Designing a binder for a Dendrobium ubiquitin-like domain

An arginine on a loop of the target offers a binder several things at once: a positive charge to pair with, a long side chain to lean against, and a backbone that can make hydrogen bonds. The target is a ubiquitin-like domain-containing protein from Dendrobium, and the binder is a helical miniprotein of 93 residues. All structures and binding outcomes here are computer predictions, not measurements.

Target sequence: MLMAKLYQHQLKSLIMKMQIFVKPPKGNRFILQVEPSETIYNIKVMIKDKQGIRIDKQRLIYARKELEDGRTLAYYNIQKDNTIYLVVCLQGGMTSKNYVGGAFLIL

Starting binder sequence: ERQVIRALQRILRRLEQQEQQEQQNEQQQEQEEEENLQLIEEYYDEIDQDEAYIYYLLVRRRRLRGRRRRRMIRRLIRLVRIAIRRRIRRLRQ

That arginine is the target's R64. Beside it lie strands carrying I61, Y85 and V87, and beyond them a loop with P25 and K26. The binder meets this surface with its second and third helices and their connecting loop. Each step makes replacements in the working design, the best binder so far, and is judged against it.

The first step is Y56M. The binder's Y56, on the third helix, lies against the target's R59, I61, E66 and V87 and hydrogen-bonds to R59 and E66. Is predicted binding lost? No, it is roughly preserved, and the working design stays as it is. Methionine gives up the hydrogen bonds but still touches R59, I61 and V87 and reaches C89, while the binder's R60 forms a salt bridge with the target's E66 and nears the like charge of its R59. Nonpolar packing may do much of the work here, perhaps with the new salt bridge compensating.

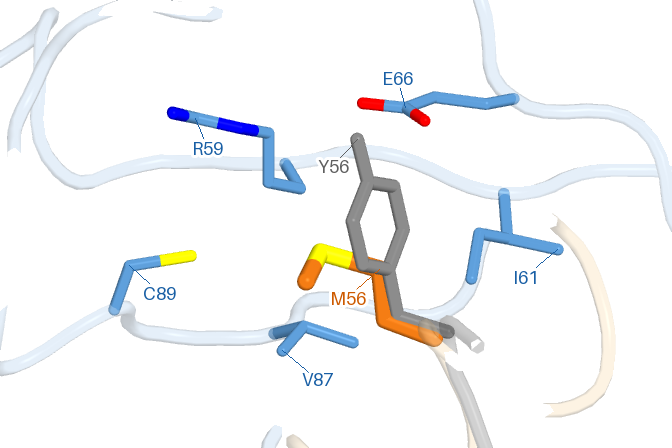
Y56M beside the target's R59, I61, E66, V87 and C89, with the old side chain gray, the new one orange and target residues blue. Dashes in these pictures mark polar contacts in a single prediction; the text follows the consensus of the predictions, so the two can differ.

Next come E41L, A52N and R62Q. The binder's E41 forms a salt bridge with the target's R64 and touches Y85, A52 sits against P25 and V87, and R62 hydrogen-bonds to the backbone of R64. True or false: these would boost predicted affinity. False; it falls sharply, and no reliable bound arrangement emerges. Losing a charge pair or crowding a nonpolar spot with asparagine could each be responsible.

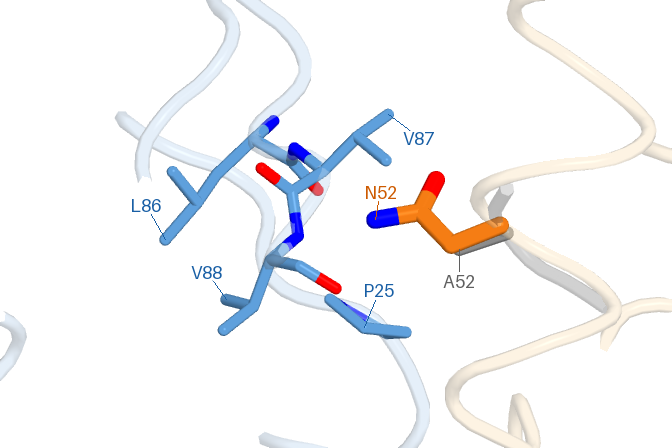
An overlay of A52N near the target's P25, L86, V87 and V88.

R61L changes a third-helix residue of the binder that has no lasting contact with the target. How does it look for predicted binding? Promising: binding improves, and R61L enters the working design. Leucine makes no lasting contact either, so the interface does not explain the gain. Thinning a run of arginines might steady the helix or reduce repulsion from a positively charged site.

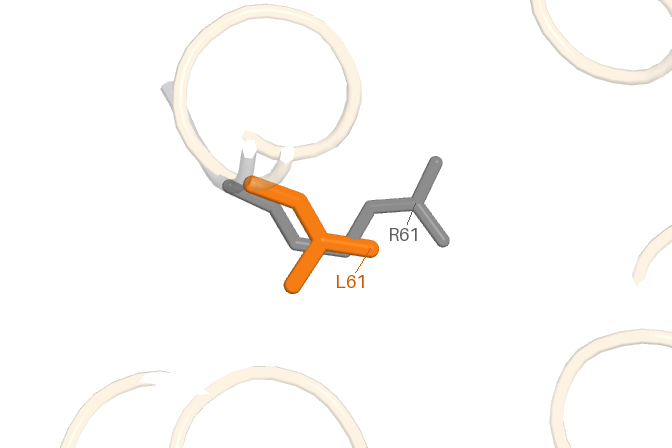
An overlay of R61L, with no target residue near enough to show.

Take L37Q, Y56R and V59L together. The binder's L37, on the second helix, rests on the target's R64, Y56 covers R59, I61, E66 and V87, and V59 fits against I61, R64 and K65. Are they a help, a hindrance or neither? A large hindrance in the prediction, which finds no dependable placement for the binder. An arginine facing the target's R59 is one suspect, but reduced nonpolar cover on R64 and a reshaped residue 59 are others.

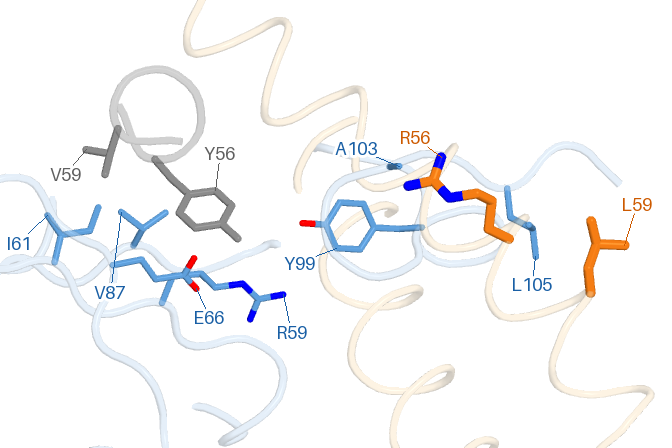
An overlay of Y56R and V59L near the target's R59, I61, E66 and V87.

V59I adds one carbon to the binder's valine that touches the target's I61, R64 and K65. Does this variant hold on as well as before? No, it is predicted to hold less well, so valine stays. Isoleucine keeps I61 and R64 but loses K65, and farther off the binder's Q49 leaves the target's L90. The extra bulk may shift how the third helix sits.

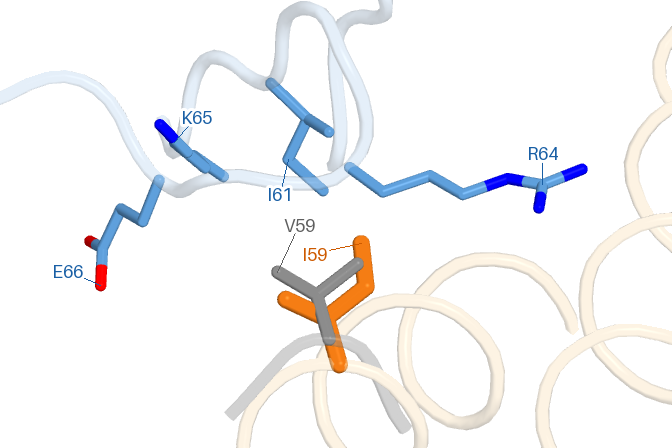
V59I among the target's I61, R64, K65 and E66.

The following step combines D50E, A52R and L79H. The binder's A52 nestles against the target's P25, while D50 on the third helix and L79 on the fourth have no regular contact. Is predicted binding lost? Yes, it declines steeply, leaving no trustworthy complex. A long, charged arginine seems ill suited to alanine's small nonpolar space, although histidine could also disturb the binder's own fold.

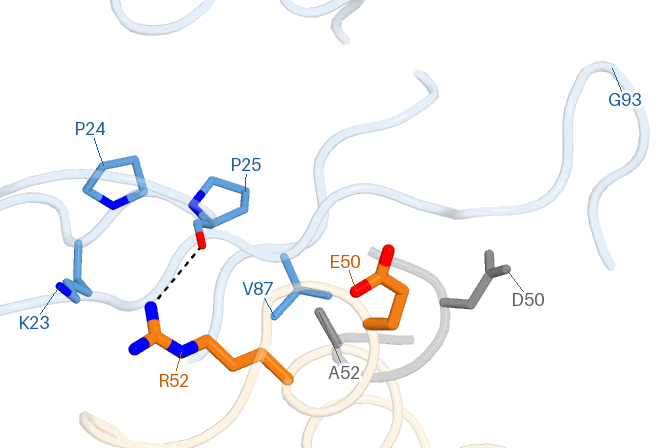
A52R and D50E with the target's K23, P24, P25 and V87.

Now consider E34A, E41M and A52L. The binder's E34 and E41, both on the second helix, form salt bridges with the target's R64; E41 also touches Y85, and A52 meets P25. True or false: this set would raise computed affinity. False; it drops a long way, and the binder's position becomes uncertain. Stripping R64 of its acidic partners is a plausible cause, as is forcing leucine into alanine's space.

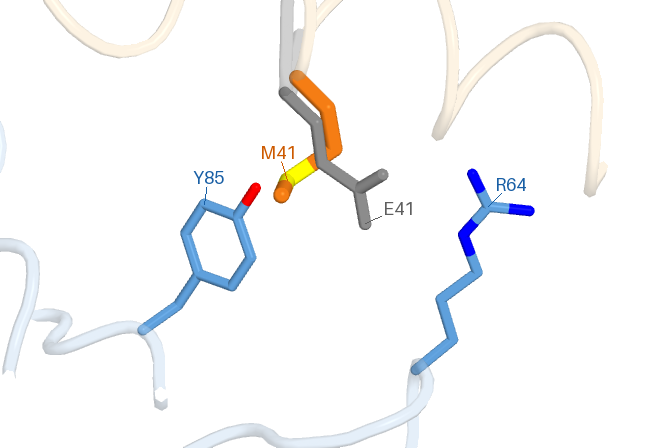
An overlay of E41M beside the target's R64 and Y85.

Q49E puts a charge at the start of the binder's third helix, where glutamine touches the target's L90. How does it look for predicted binding? Unremarkable, with binding about unchanged, and it is not adopted here. Glutamate touches L90 too, though the binder's D48 loses its salt bridge to the target's K26. Similar side-chain shapes probably explain the tolerance, and that salt bridge appears dispensable.

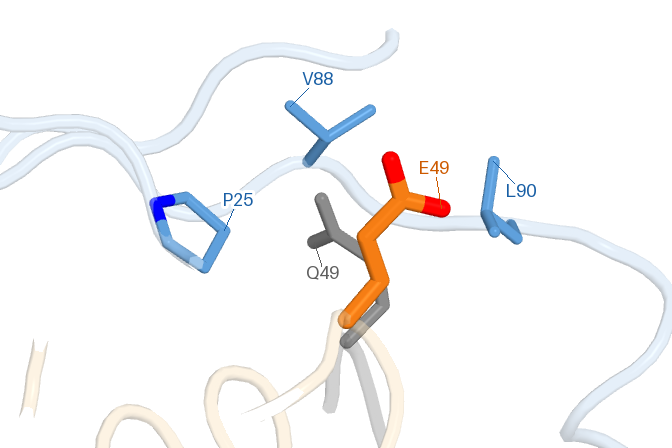
Q49E near the target's P25, V88 and L90.

Another step makes D45Y, D48Y and Y56Q. The binder's D45 only grazes the target's K23, K26 and G27, D48 in the connecting loop pairs with K26, and Y56 spans R59, I61, E66 and V87. What is the verdict: help, hindrance or neither? A severe hindrance to predicted binding, with no convincing docked structure. Bulky rings replace acids near the target's lysines, and polar glutamine replaces a ring over nonpolar residues. Either change might do the damage.

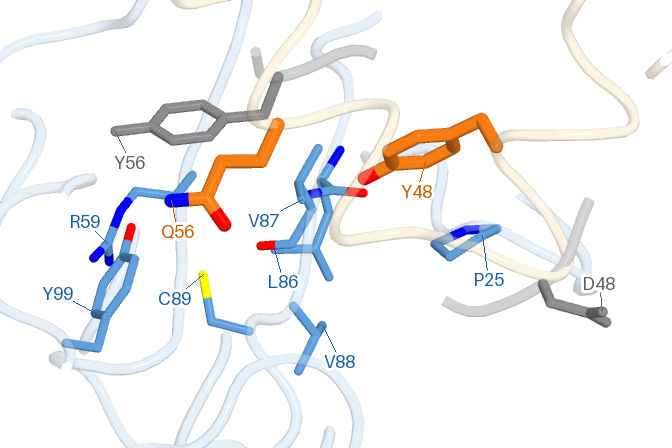
An overlay of Y56Q and D48Y with the target's P25, R59, V87 and C89.

Q18E, L37F and Q49E arrive together. The binder's Q18, on the first helix, has no persistent contact, L37 leans on the target's R64, and Q49 touches L90. Does the variant hold on as well as before? Yes, and far better in the prediction, so all three join the working design. F37 lies against R64, and the binder's R62 now presses on it too. E18 makes no steady contact, and E49 just brushes P25 and V88. The target's K26 loses its backbone hydrogen bond with the binder's Y44 and its salt bridge with D48.

An aromatic ring can interact well with arginine's flat, charged end, which makes L37F an attractive explanation. Q49E alone changed little, but the added negative charge of Q18E, or the combination itself, may also matter.

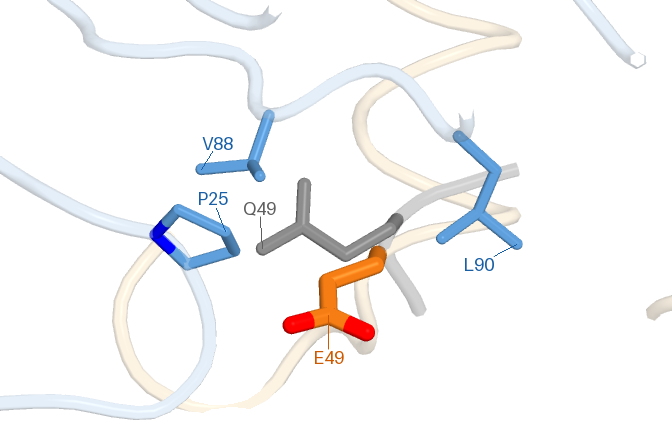
Q49E alongside the target's P25, V88 and L90.

V59I is now tried in this updated binder, whose valine still meets the target's I61, R64 and K65. Is predicted binding lost? Yes, it declines, and valine is retained. Isoleucine keeps these neighbors, but the binder's R62 stops packing against R64. Two setbacks in different backgrounds suggest a close fit with little room for another carbon.

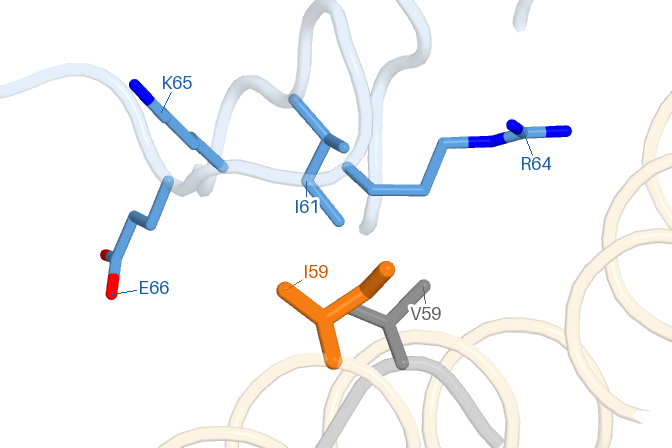
V59I against the target's I61, R64, K65 and E66.

Y44K replaces a tyrosine on the binder's second helix that touches the target's K23, P24, P25, Y85 and L86 and hydrogen-bonds to the backbone of L86. True or false: it would boost predicted affinity. False; affinity plunges, and no credible binding mode remains. Because this replacement is made alone, the loss belongs to position 44. Lysine probably cannot match the ring's broad packing and hydrogen bond, and it brings positive charge close to K23.

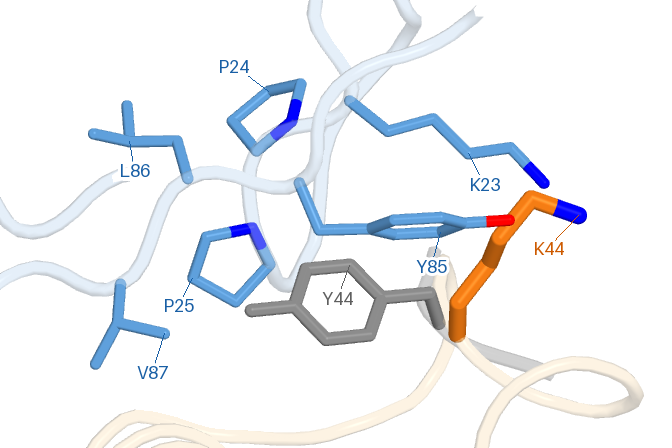
An overlay of Y44K with the target's K23, P24, P25, Y85 and L86.

Then come I47V, D48N and R63H. In the binder's connecting loop, I47 makes a backbone hydrogen bond with the target's K26 and D48 rests against that lysine; R63, on the third helix, has no stable contact. How do they look for predicted binding? Poor; it deteriorates greatly. V47 keeps the hydrogen bond, N48 only skims P25, H63 stays out of steady contact, and the binder's E49 settles on the target's L90. Removing an acid near K26 may contribute, but these modest shifts do not explain so large a loss.

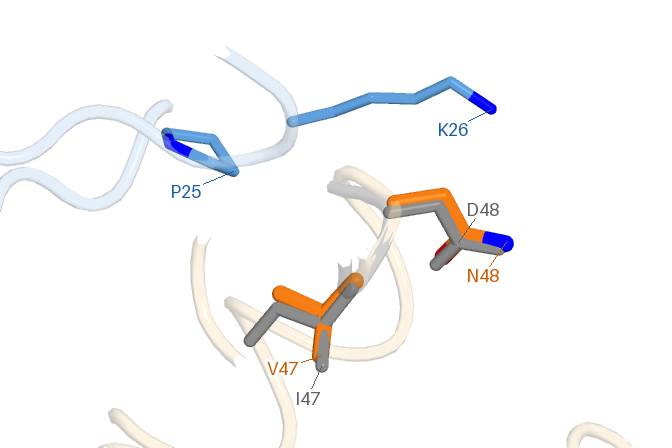
I47V and D48N near the target's P25 and K26.

R14N alters the binder's first helix, at a position without steady target contact. Is it a help, a hindrance or neither? A help, according to the prediction, and the working design takes it up. Asparagine makes no steady contact either, so the cause is unclear. Like R61L, it removes a positive charge, which may suit a site rich in arginine and lysine.

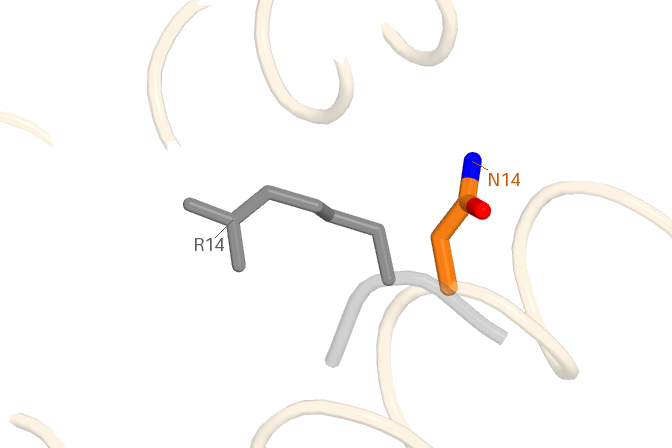
R14N, with no target residue close enough to appear.

The next replacements are F37V, I47L and R60S. The binder's F37 covers the target's R64, I47 bonds to K26 backbone to backbone, and R60 lightly brushes E66. Does the variant hold on as well as before? No, its predicted grip is much weaker. V37 still touches R64, but L47 loses the hydrogen bond and S60 has no lasting contact. The binder's R62 no longer packs against R64, although E34 now does and Y55 reaches the target's V87. The missing ring and the loosened loop are both plausible causes. Since an arginine is removed here too, shedding positive charge is no guarantee of improvement.

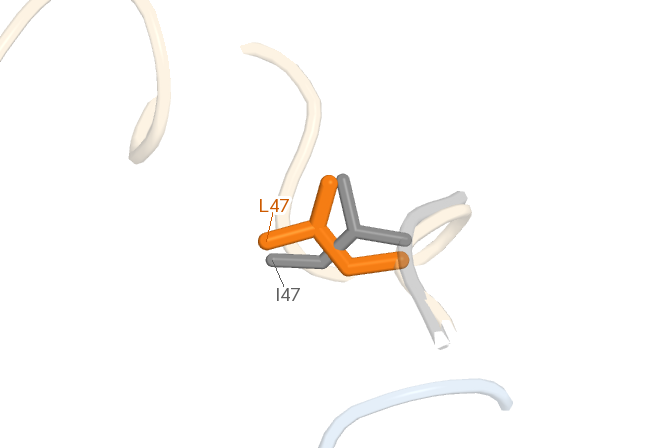
An overlay of I47L, with no target residue within drawing range.

Consider E34Y, D50E and Y56W. The binder's E34 pairs with the target's R64, D50 grazes L90, and Y56 lies across R59, I61, E66 and V87, hydrogen-bonding to E66. Is predicted binding lost? Yes, by a wide margin. Y34 touches R64 without a salt bridge, E50 has no steady contact, and W56 reproduces the tyrosine's contacts. The lost charge pair is the most visible difference, though tryptophan's bulk or the change at position 50 could also cost something.

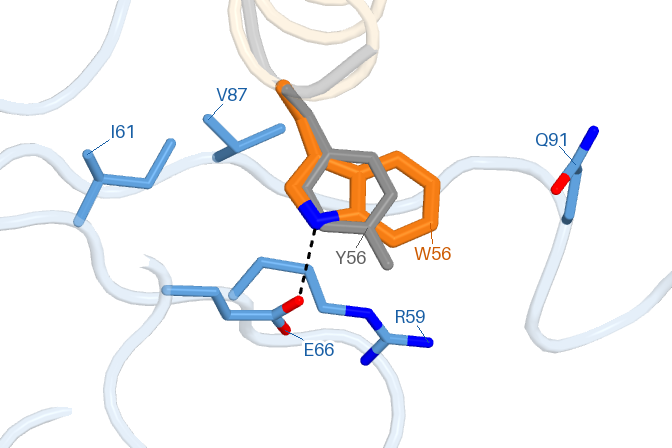
An overlay of Y56W with the target's R59, I61, E66 and V87.

Y55F removes the hydroxyl from a third-helix tyrosine of the binder that rests on the target's I61 and Y85. True or false: this would boost predicted affinity. False; it goes down, and tyrosine remains. Phenylalanine keeps the same neighbors, while the binder's R62 stops packing on the target's R64. The hydroxyl may help position nearby side chains, but no hydrogen bond from it to the target accounts for the result.

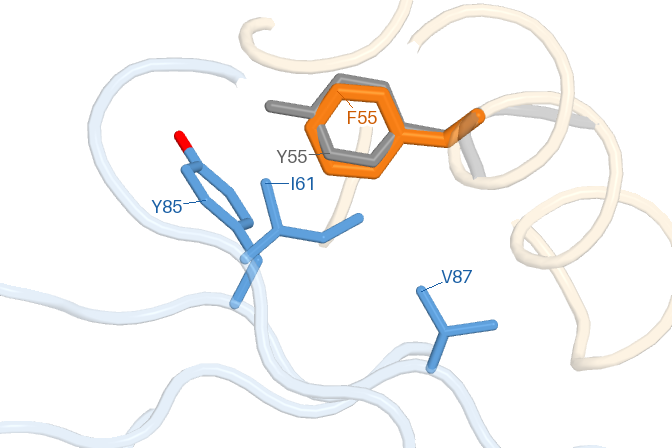
An overlay of Y55F beside the target's I61, Y85 and V87.

F37W, Y44H and I47V form another step. The binder's F37 lies on the target's R64, Y44 touches K23, P24, P25 and Y85 and bonds to the backbones of K26 and L86, and I47 bonds to the backbone of K26. How does the set look for predicted binding? Very poor, with no well-defined complex. Histidine is shorter and more polar than tyrosine, so a loss at position 44 would agree with Y44K, though the other two replacements cannot be cleared.

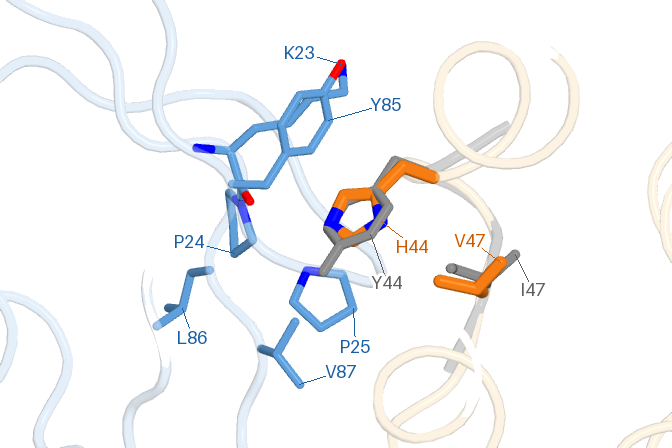
An overlay of Y44H and I47V with the target's K23, P24, P25, Y85 and L86.

The best design overall carries R14N, Q18E, L37F, Q49E and R61L. It is predicted to bind far better than the starting binder, and its interface is modelled with confidence.

Final binder sequence: ERQVIRALQRILRNLEQEEQQEQQNEQQQEQEEEENFQLIEEYYDEIDEDEAYIYYLLVRLRRLRGRRRRRMIRRLIRLVRIAIRRRIRRLRQ

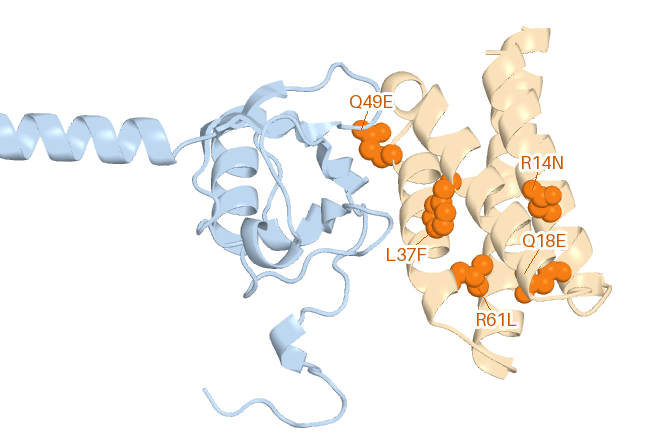
The final complex, with the target pale blue, the binder pale orange and side chains that differ from the start as orange spheres.

The predictions favor a binder that surrounds the target's R64, with acids at positions 34 and 41, phenylalanine at 37, and arginine at 62 reaching its backbone. They also favor small alanine at 52 against the target's P25, and a connecting loop in which I47 bonds to the backbone of K26 with D48 alongside. These preferences rest on combined replacements, so each is tentative.

Single replacements give firmer support to the binder's Y44 over the target's K23 to P25 and Y85, its Y55 on I61 and Y85, and its compact V59 against I61, R64 and K65. Position 56 accepts tyrosine or methionine over the target's I61 and V87, and position 49 accepts glutamine or glutamate. Away from the interface, trading arginine for asparagine at 14 and leucine at 61 improves predicted binding. The predictions argue against lysine at 44, phenylalanine at 55 and isoleucine at 59 and, less certainly, against enlarging residue 52 or taking away the acids that pair with the target's R64.